Scientist: The target is the Ner winged helix-turn-helix DNA-binding domain-containing protein from Acinetobacter.

Target sequence: MGAITQNPSEQIWDRYSIKAAICRKGGSLAALARVHQMPESSIRSALIKPSLEAERVISNFLEKPLFELFPERWTTDNKRIYPRYNKSECK

Starting minibinder: SEALKRKYEARLMRYMMMFTEAELQSSDDELTSEYDDLFSEVLKAAMNEVENNLDVKKIESYENQLQKIIEEFAKEVAAVAAAKAASGGNQ

Structure prediction before any mutation:
């Protein structure tokens, strides 16, 4: 159940299926973090909230475009959707 | 058997979900990285077994290992949280 009852078109990537795919290719979130000299928490948090740098790490490893893995973070024009917390950070 | 394969694939995904939720509770990157590497290695072996051989005894042995990893990790995460609470309470 999502916040809006949007039907996924063909395949729904979620945090679990992304991790499973990483695992099938012989990786892990920890391994990706080490290779890219990033905290694992940074890679893991990309599964929860927008984090473009960490998303690119996952995208490059899985060889899938960002808009496929994280469709809710991109427009149909391949433009980045800036999340709501940008607005709340304007306090 | 296709039905049996799908049964064990679903069970392995459930272990992934359990581990992922435990990761989200952890504030210790080094601990999490250690367990993520271990979990991912065993999970990959389990998925390969389901896909290629479907040896039930072998798959269930991997599942026992996954369960133990999840339990040990959850215990360590709780111990770290308890130690932080006891040491200062300013977290």
């Amino acid at each position: 159940m999502g916040a809006i009852t949007q039907n996924p078109s063909e395949q729904i990537w979620d945090r679990y299926s992304i991790k499973a795919a990483i695992c099938r290719k012989g990786g892990s979130l920890a391994a990706l973090a080490r290779v890219h000299q990033m905290p694992e928490s940074s890679i893991r948090s990309a599964l929860i909230k927008p984090s473009l740098e960490a998303e690119r790490v996952i995208s490059n490893f899985l060889e899938k475009p960002l808009f496929e893995l994280f469709p809710e973070r991109w427009t149909t024009d391949n433009k980045r959707i800036y999340p709501r917390y940008n607005k709340s950070e304007c306090k | 058997s296709e039905a049996l394969k799908r049964k064990y694939e679903a069970r392995l995904m459930r272990y992934m979900m359990m581990f992922t939720e435990a990761e989200l509770q952890s504030s210790d990157d080094e601990l999490t990285s250690e367990y993520d590497d271990l979990f991912s290695e065993v999970l990959k072996a389990a998925m390969n077994e389901v896909e290629n051989n479907l040896d039930v005894k072998k798959i269930e042995s991997y599942e026992n290992q996954l369960q133990k990893i999840i339990e040990e990790f959850a215990k360590e995460v709780a111990a770290v949280a308890a130690a932080k609470a006891a040491s200062g309470g300013n977290q």

Colleague: All structures and binding outcomes here are computed predictions, not measurements.

Scientist: Would changing the binder with T20Y and E23Y help or hurt the interaction?

Colleague: Hurt, and badly, in the prediction. On the binder's first helix, T20 hydrogen-bonds to target K19 and E23 forms a salt bridge with it. Two bulky, neutral tyrosines may not fit there, but the variant has no reliable pose to inspect.

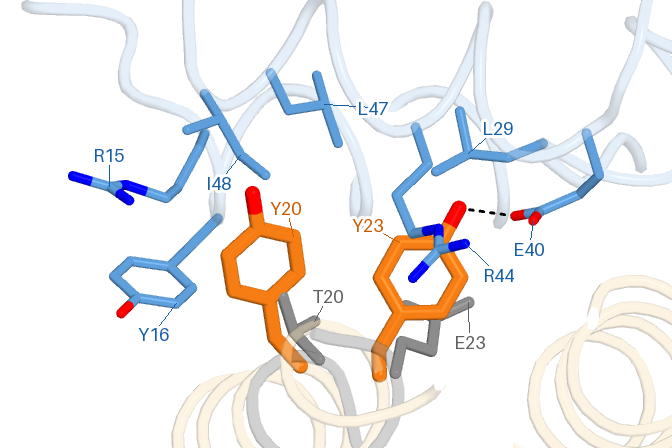
T20Y and E23Y near target R15, Y16 and R44, with old side chains gray, new ones orange and target residues blue. Here and below, any dashes link polar atoms that lie close in one sampled model; the text counts only contacts that most of the models share.

Scientist: Is the interaction likely to be reinforced by L43F?

Colleague: Yes, predicted binding improves greatly. On the second helix, leucine rests against target C23, while phenylalanine also reaches A20, perhaps covering that nonpolar patch better. Binder E51 gains a salt bridge to target R24 too. This becomes the template, the design the next round builds on.

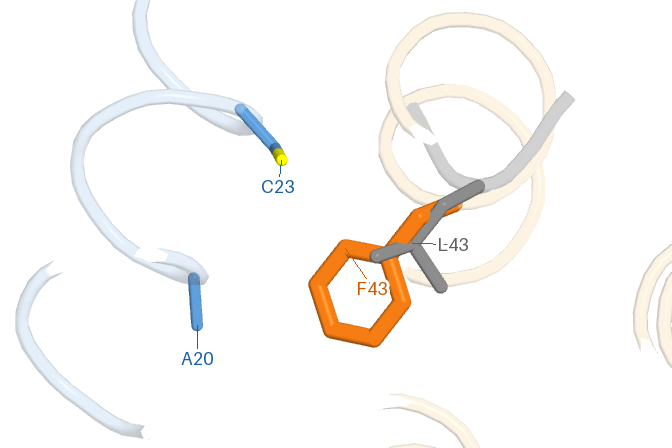
L43F beside target A20 and C23.

Scientist: Does the variant with E41K and F43I outperform the template?

Colleague: Yes, it is predicted to, and both changes carry forward. Isoleucine keeps target C23 but gives up A20, while binder M47 regains contact with C23. Binder position 41 has no steady contact either way, so the source of the gain is unclear.

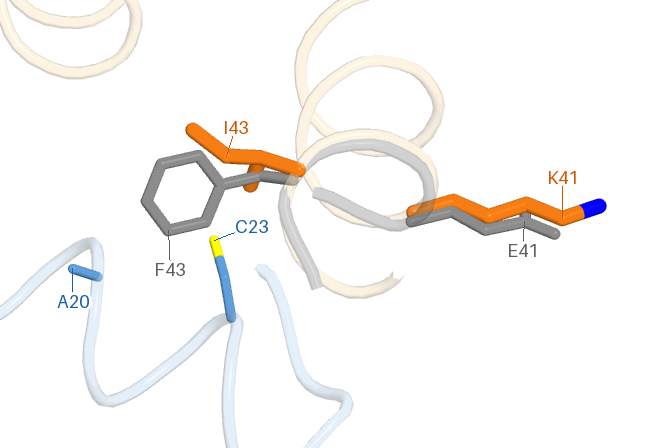
F43I and E41K, with target A20 and C23.

Scientist: What's the verdict on F19Q with L24D?

Colleague: Neutral. Predicted binding is about the same, so the template stays. Binder F19 only grazes target K19 to begin with. Aspartate trades leucine's packing against target R44 and I48 for a salt bridge to R15, but binder E21 and D29 lose their bridges, which may cancel any benefit.

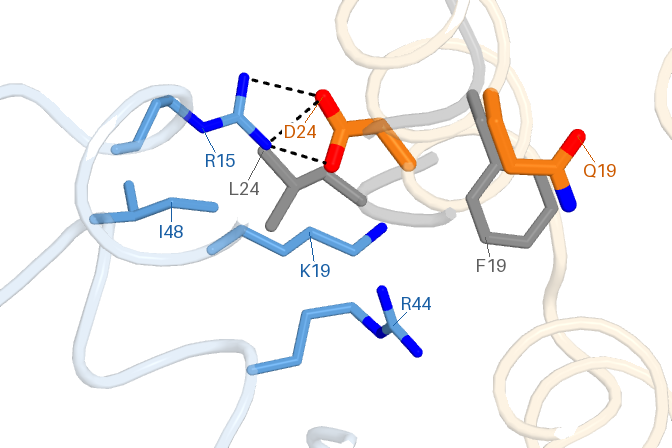
L24D and F19Q near target R15, K19, R44 and I48.

Scientist: Would S33W help or hurt?

Colleague: It hurts predicted binding severely. The serine, on the second helix, just brushes target A30 and E40. Tryptophan packs against E40, but a large ring probably crowds this spot.

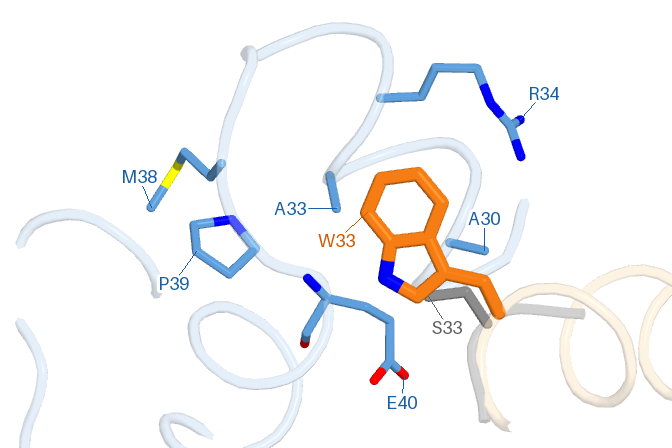
S33W beside target A30 and E40.

Scientist: Are D36H and D37W likely to reinforce the interaction?

Colleague: No, they are expected to undermine it heavily, with no dependable pose. Binder D36 pairs with target K19 and hydrogen-bonds to the backbone of L29 and A30. Binder D37 engages target S28 and R34. Small acidic side chains seem well matched to those donors and positive charges.

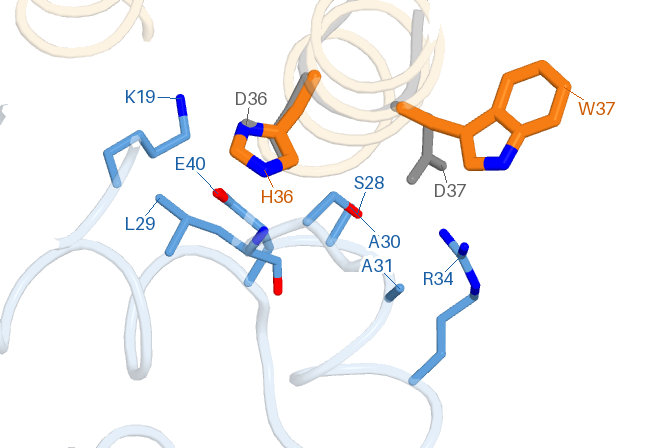
D36H and D37W laid onto the earlier pose, near target K19, S28, A30 and R34.

Scientist: Does E21V with D29E outperform the template?

Colleague: No, it underperforms in the prediction. Valine loses the glutamate's salt bridge to target R15 and hydrogen bond to Y16. The longer acid at binder position 29 still reaches target S41 but no longer pairs with R44. Either loss could matter.

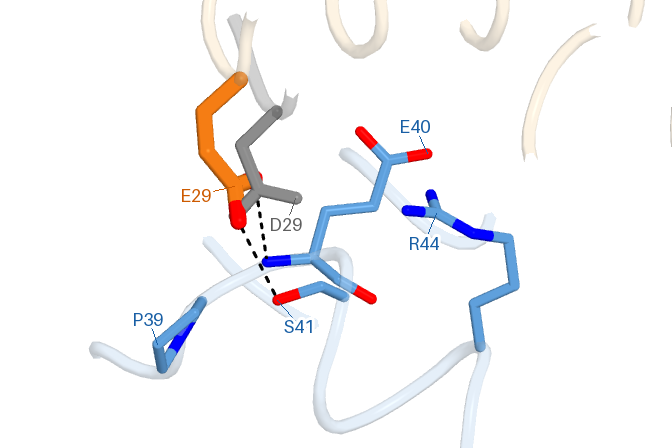
D29E near target P39, E40, S41 and R44.

Scientist: What's the verdict on M16G with I43M?

Colleague: Unfavourable, with much weaker predicted binding and no trustworthy pose. Binder M16 lies against target Y16, K19 and A20, and binder I43 against target C23. Glycine removes a side chain and may loosen the first helix, though this round cannot separate the changes.

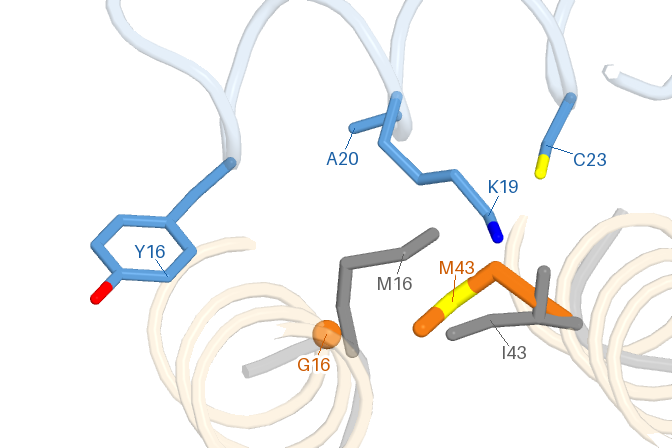
M16G and I43M near target Y16, K19, A20 and C23.

Scientist: Would M17L help or hurt?

Colleague: Hurt, according to the prediction. Both side chains lean on target Y16, so the contacts don't explain it. Flexible methionine may simply fit the ring better.

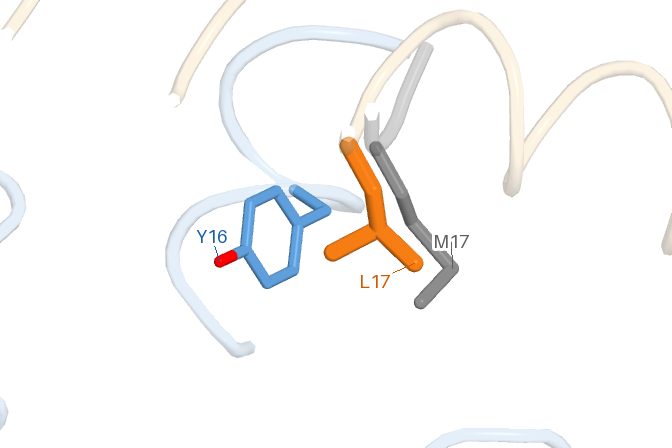
M17L beside target Y16.

Scientist: Is the interaction likely to be reinforced by E21D and E23L?

Colleague: No, it is expected to stay much as it is, and neither is kept. Aspartate holds target Y16 but loses R15. Leucine loses the bridge to target K19 but removes a negative charge near target E40, possibly an offsetting relief.

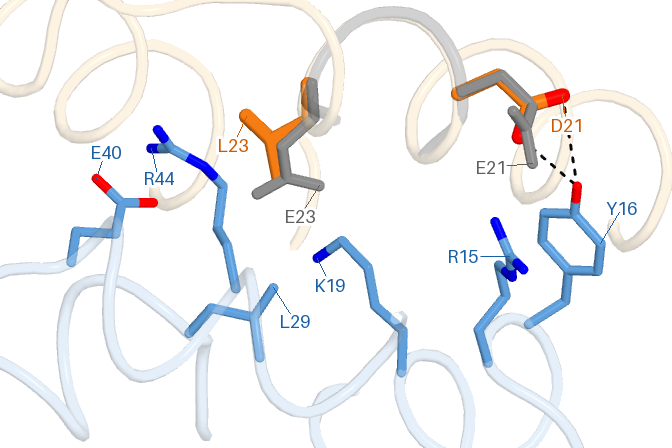
E23L and E21D near target R15, Y16, K19 and E40.

Scientist: Does the M47Q variant outperform the template?

Colleague: No, its predicted binding falls far short. This second-helix methionine covers target C23 and R24. Glutamine keeps R24 and hydrogen-bonds to the target backbone at A20, but leaves C23. The patch appears to prefer a nonpolar partner.

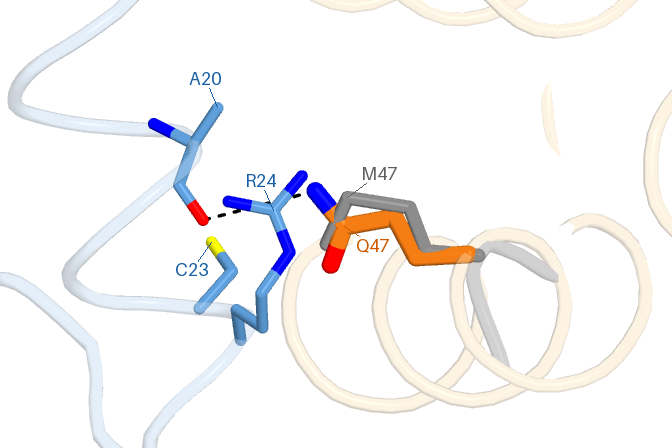
M47Q beside target A20, C23 and R24.

Scientist: What's the verdict on M16R with F19Y?

Colleague: Strongly unfavourable for predicted binding, with no settled pose. Arginine would put positive charge where methionine packs against target K19, which could repel it. The tyrosine, replacing a ring at the interface's edge, may contribute too.

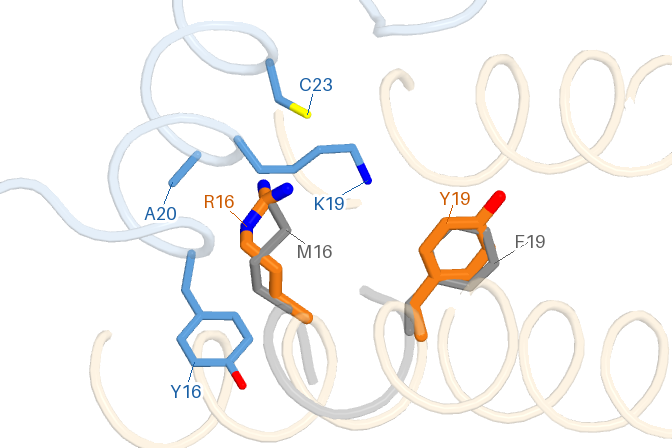
M16R and F19Y laid onto the earlier pose, near target Y16, K19 and A20.

Scientist: Would E30K help or hurt?

Colleague: It helps predicted binding and joins the template. The glutamate, on the second helix, has no steady target contact, and lysine only skims target E40. Reversing the charge near that acid plausibly helps. Binder S33 also gains a hydrogen bond to it, and binder T32 settles against target R44.

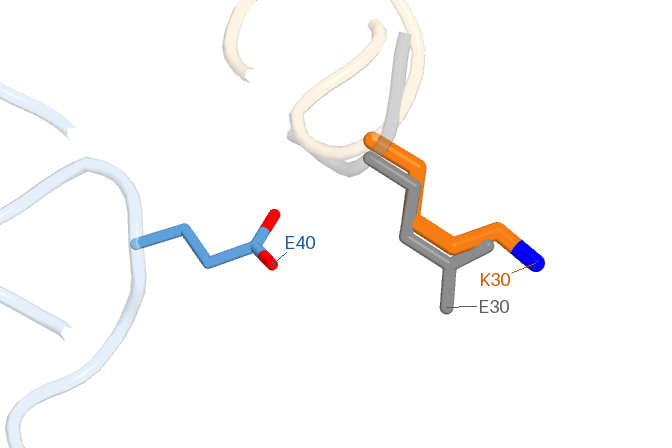
E30K near target E40.

Scientist: Are M16Q and S33M likely to reinforce the interaction?

Colleague: No, they are predicted to undermine it badly, leaving the pose uncertain. Glutamine brings a polar group where methionine meets target K19 and A20, and replacing serine removes the hydroxyl that bonds to target E40. Either could be responsible.

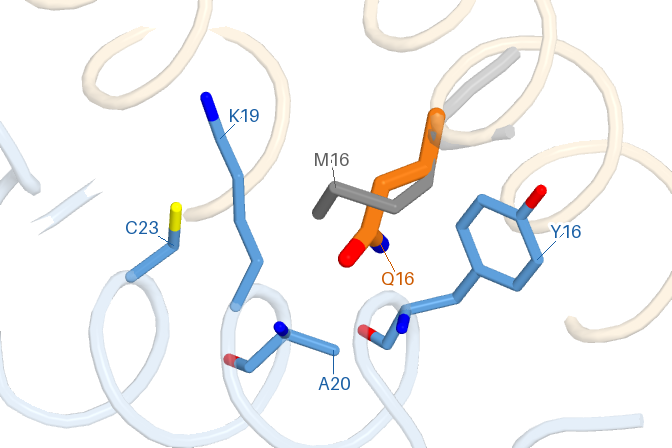
M16Q laid onto the earlier pose, near target K19 and A20.

Scientist: Does E21W with S40Q outperform the template?

Colleague: No, modelled binding is far worse, and the binder cannot be placed reliably. Tryptophan cannot reproduce the glutamate's salt bridge to target R15, and glutamine may be too long where serine sits against target S28.

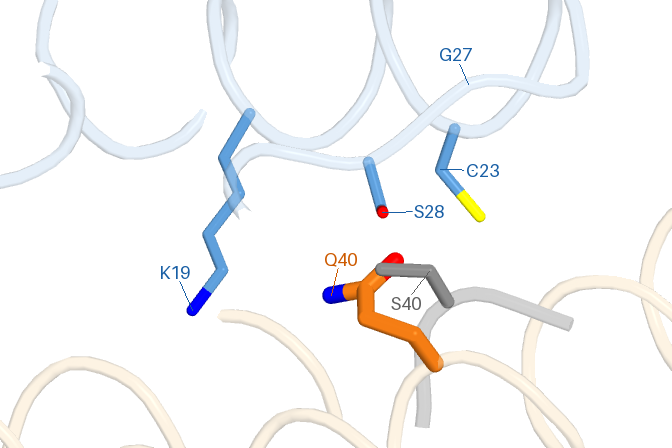
S40Q near target K19, C23 and S28.

Scientist: What's the verdict on S40M?

Colleague: Unfavourable, with much weaker computed binding. Methionine touches target K19 and C23 as well as S28, while binder E23 stops packing against that lysine. The extra contacts may reflect crowding in a space suited to serine.

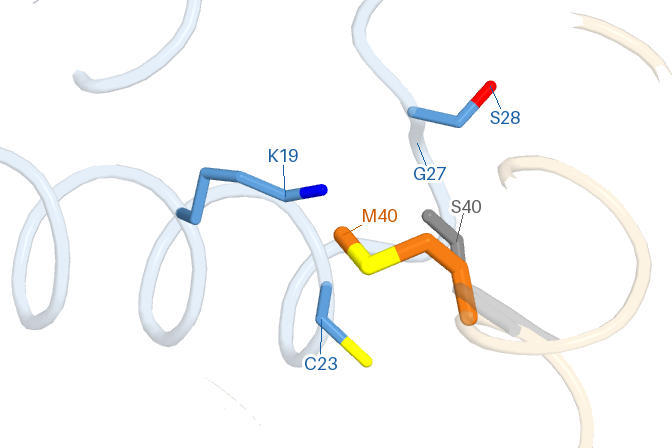
S40M near target K19, C23 and S28.

Scientist: Would M47V help or hurt?

Colleague: It is predicted to hurt. Valine keeps target R24 but, like glutamine, loses C23. Being nonpolar is apparently not enough, and methionine's reach seems to count too.

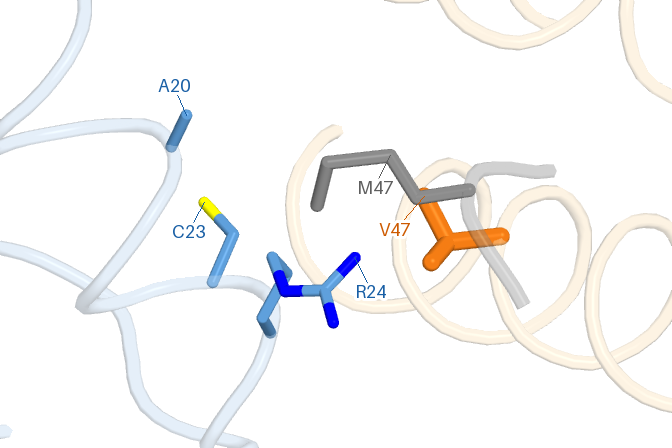
M47V beside target C23 and R24.

Scientist: Is the interaction likely to be reinforced by I43F?

Colleague: No, predicted binding is about level, so isoleucine stays. Phenylalanine again adds target A20 while binder M47 loses target C23, perhaps an even trade. That hints that E41K contributed to the earlier gain, though it is never tested alone.

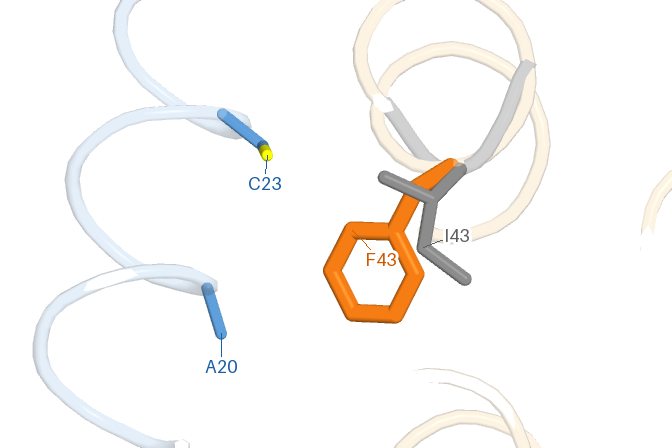
I43F beside target A20 and C23.

Scientist: Does the S33K variant outperform the template?

Colleague: No, it is predicted to underperform by a wide margin. Lysine lies against target A30 and E40 but loses serine's hydrogen bond and forms no salt bridge. As with tryptophan, size seems the likely problem.

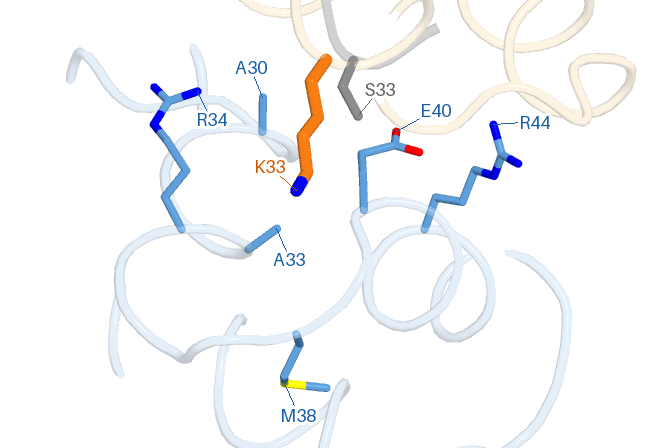
S33K beside target A30 and E40.

Scientist: Which design ranks best overall?

Colleague: The one carrying E30K, E41K and L43I relative to the start. Its predicted binding is far better, and its interface is modelled with confidence.

Final sequence: SEALKRKYEARLMRYMMMFTEAELQSSDDKLTSEYDDLFSKVIKAAMNEVENNLDVKKIESYENQLQKIIEEFAKEVAAVAAAKAASGGNQ

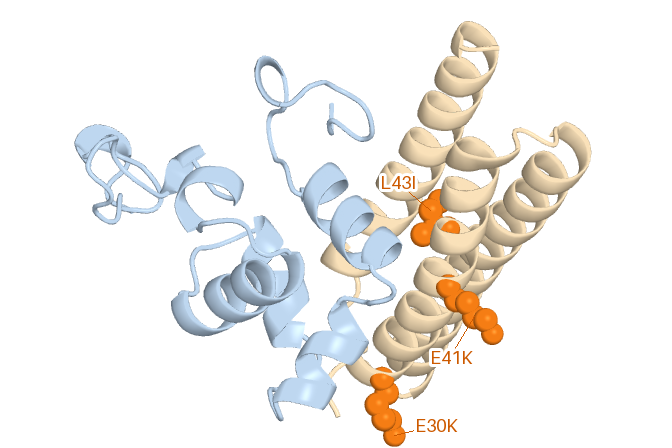
The final complex, with the target pale blue, the binder pale orange and side chains that differ from the start as orange spheres.

Scientist: What does this target want from a binder?

Colleague: The predictions favour nonpolar packing along the target helix from Y16 to R24. On the binder, that means methionine at 17, 47 and probably 16, with isoleucine or phenylalanine at 43.

They also favour acids facing the target's positive charges: binder E21 with target R15, D29 with R44, D36 with K19 and D37 with R34, although that evidence comes from paired changes. Near target E40, lysine is preferred to glutamate at binder position 30.

Binder positions 33 and 40 do best as small serines. The predictions argue against adding bulk there, even when it brings more contacts, and against making the methionines shorter or more polar.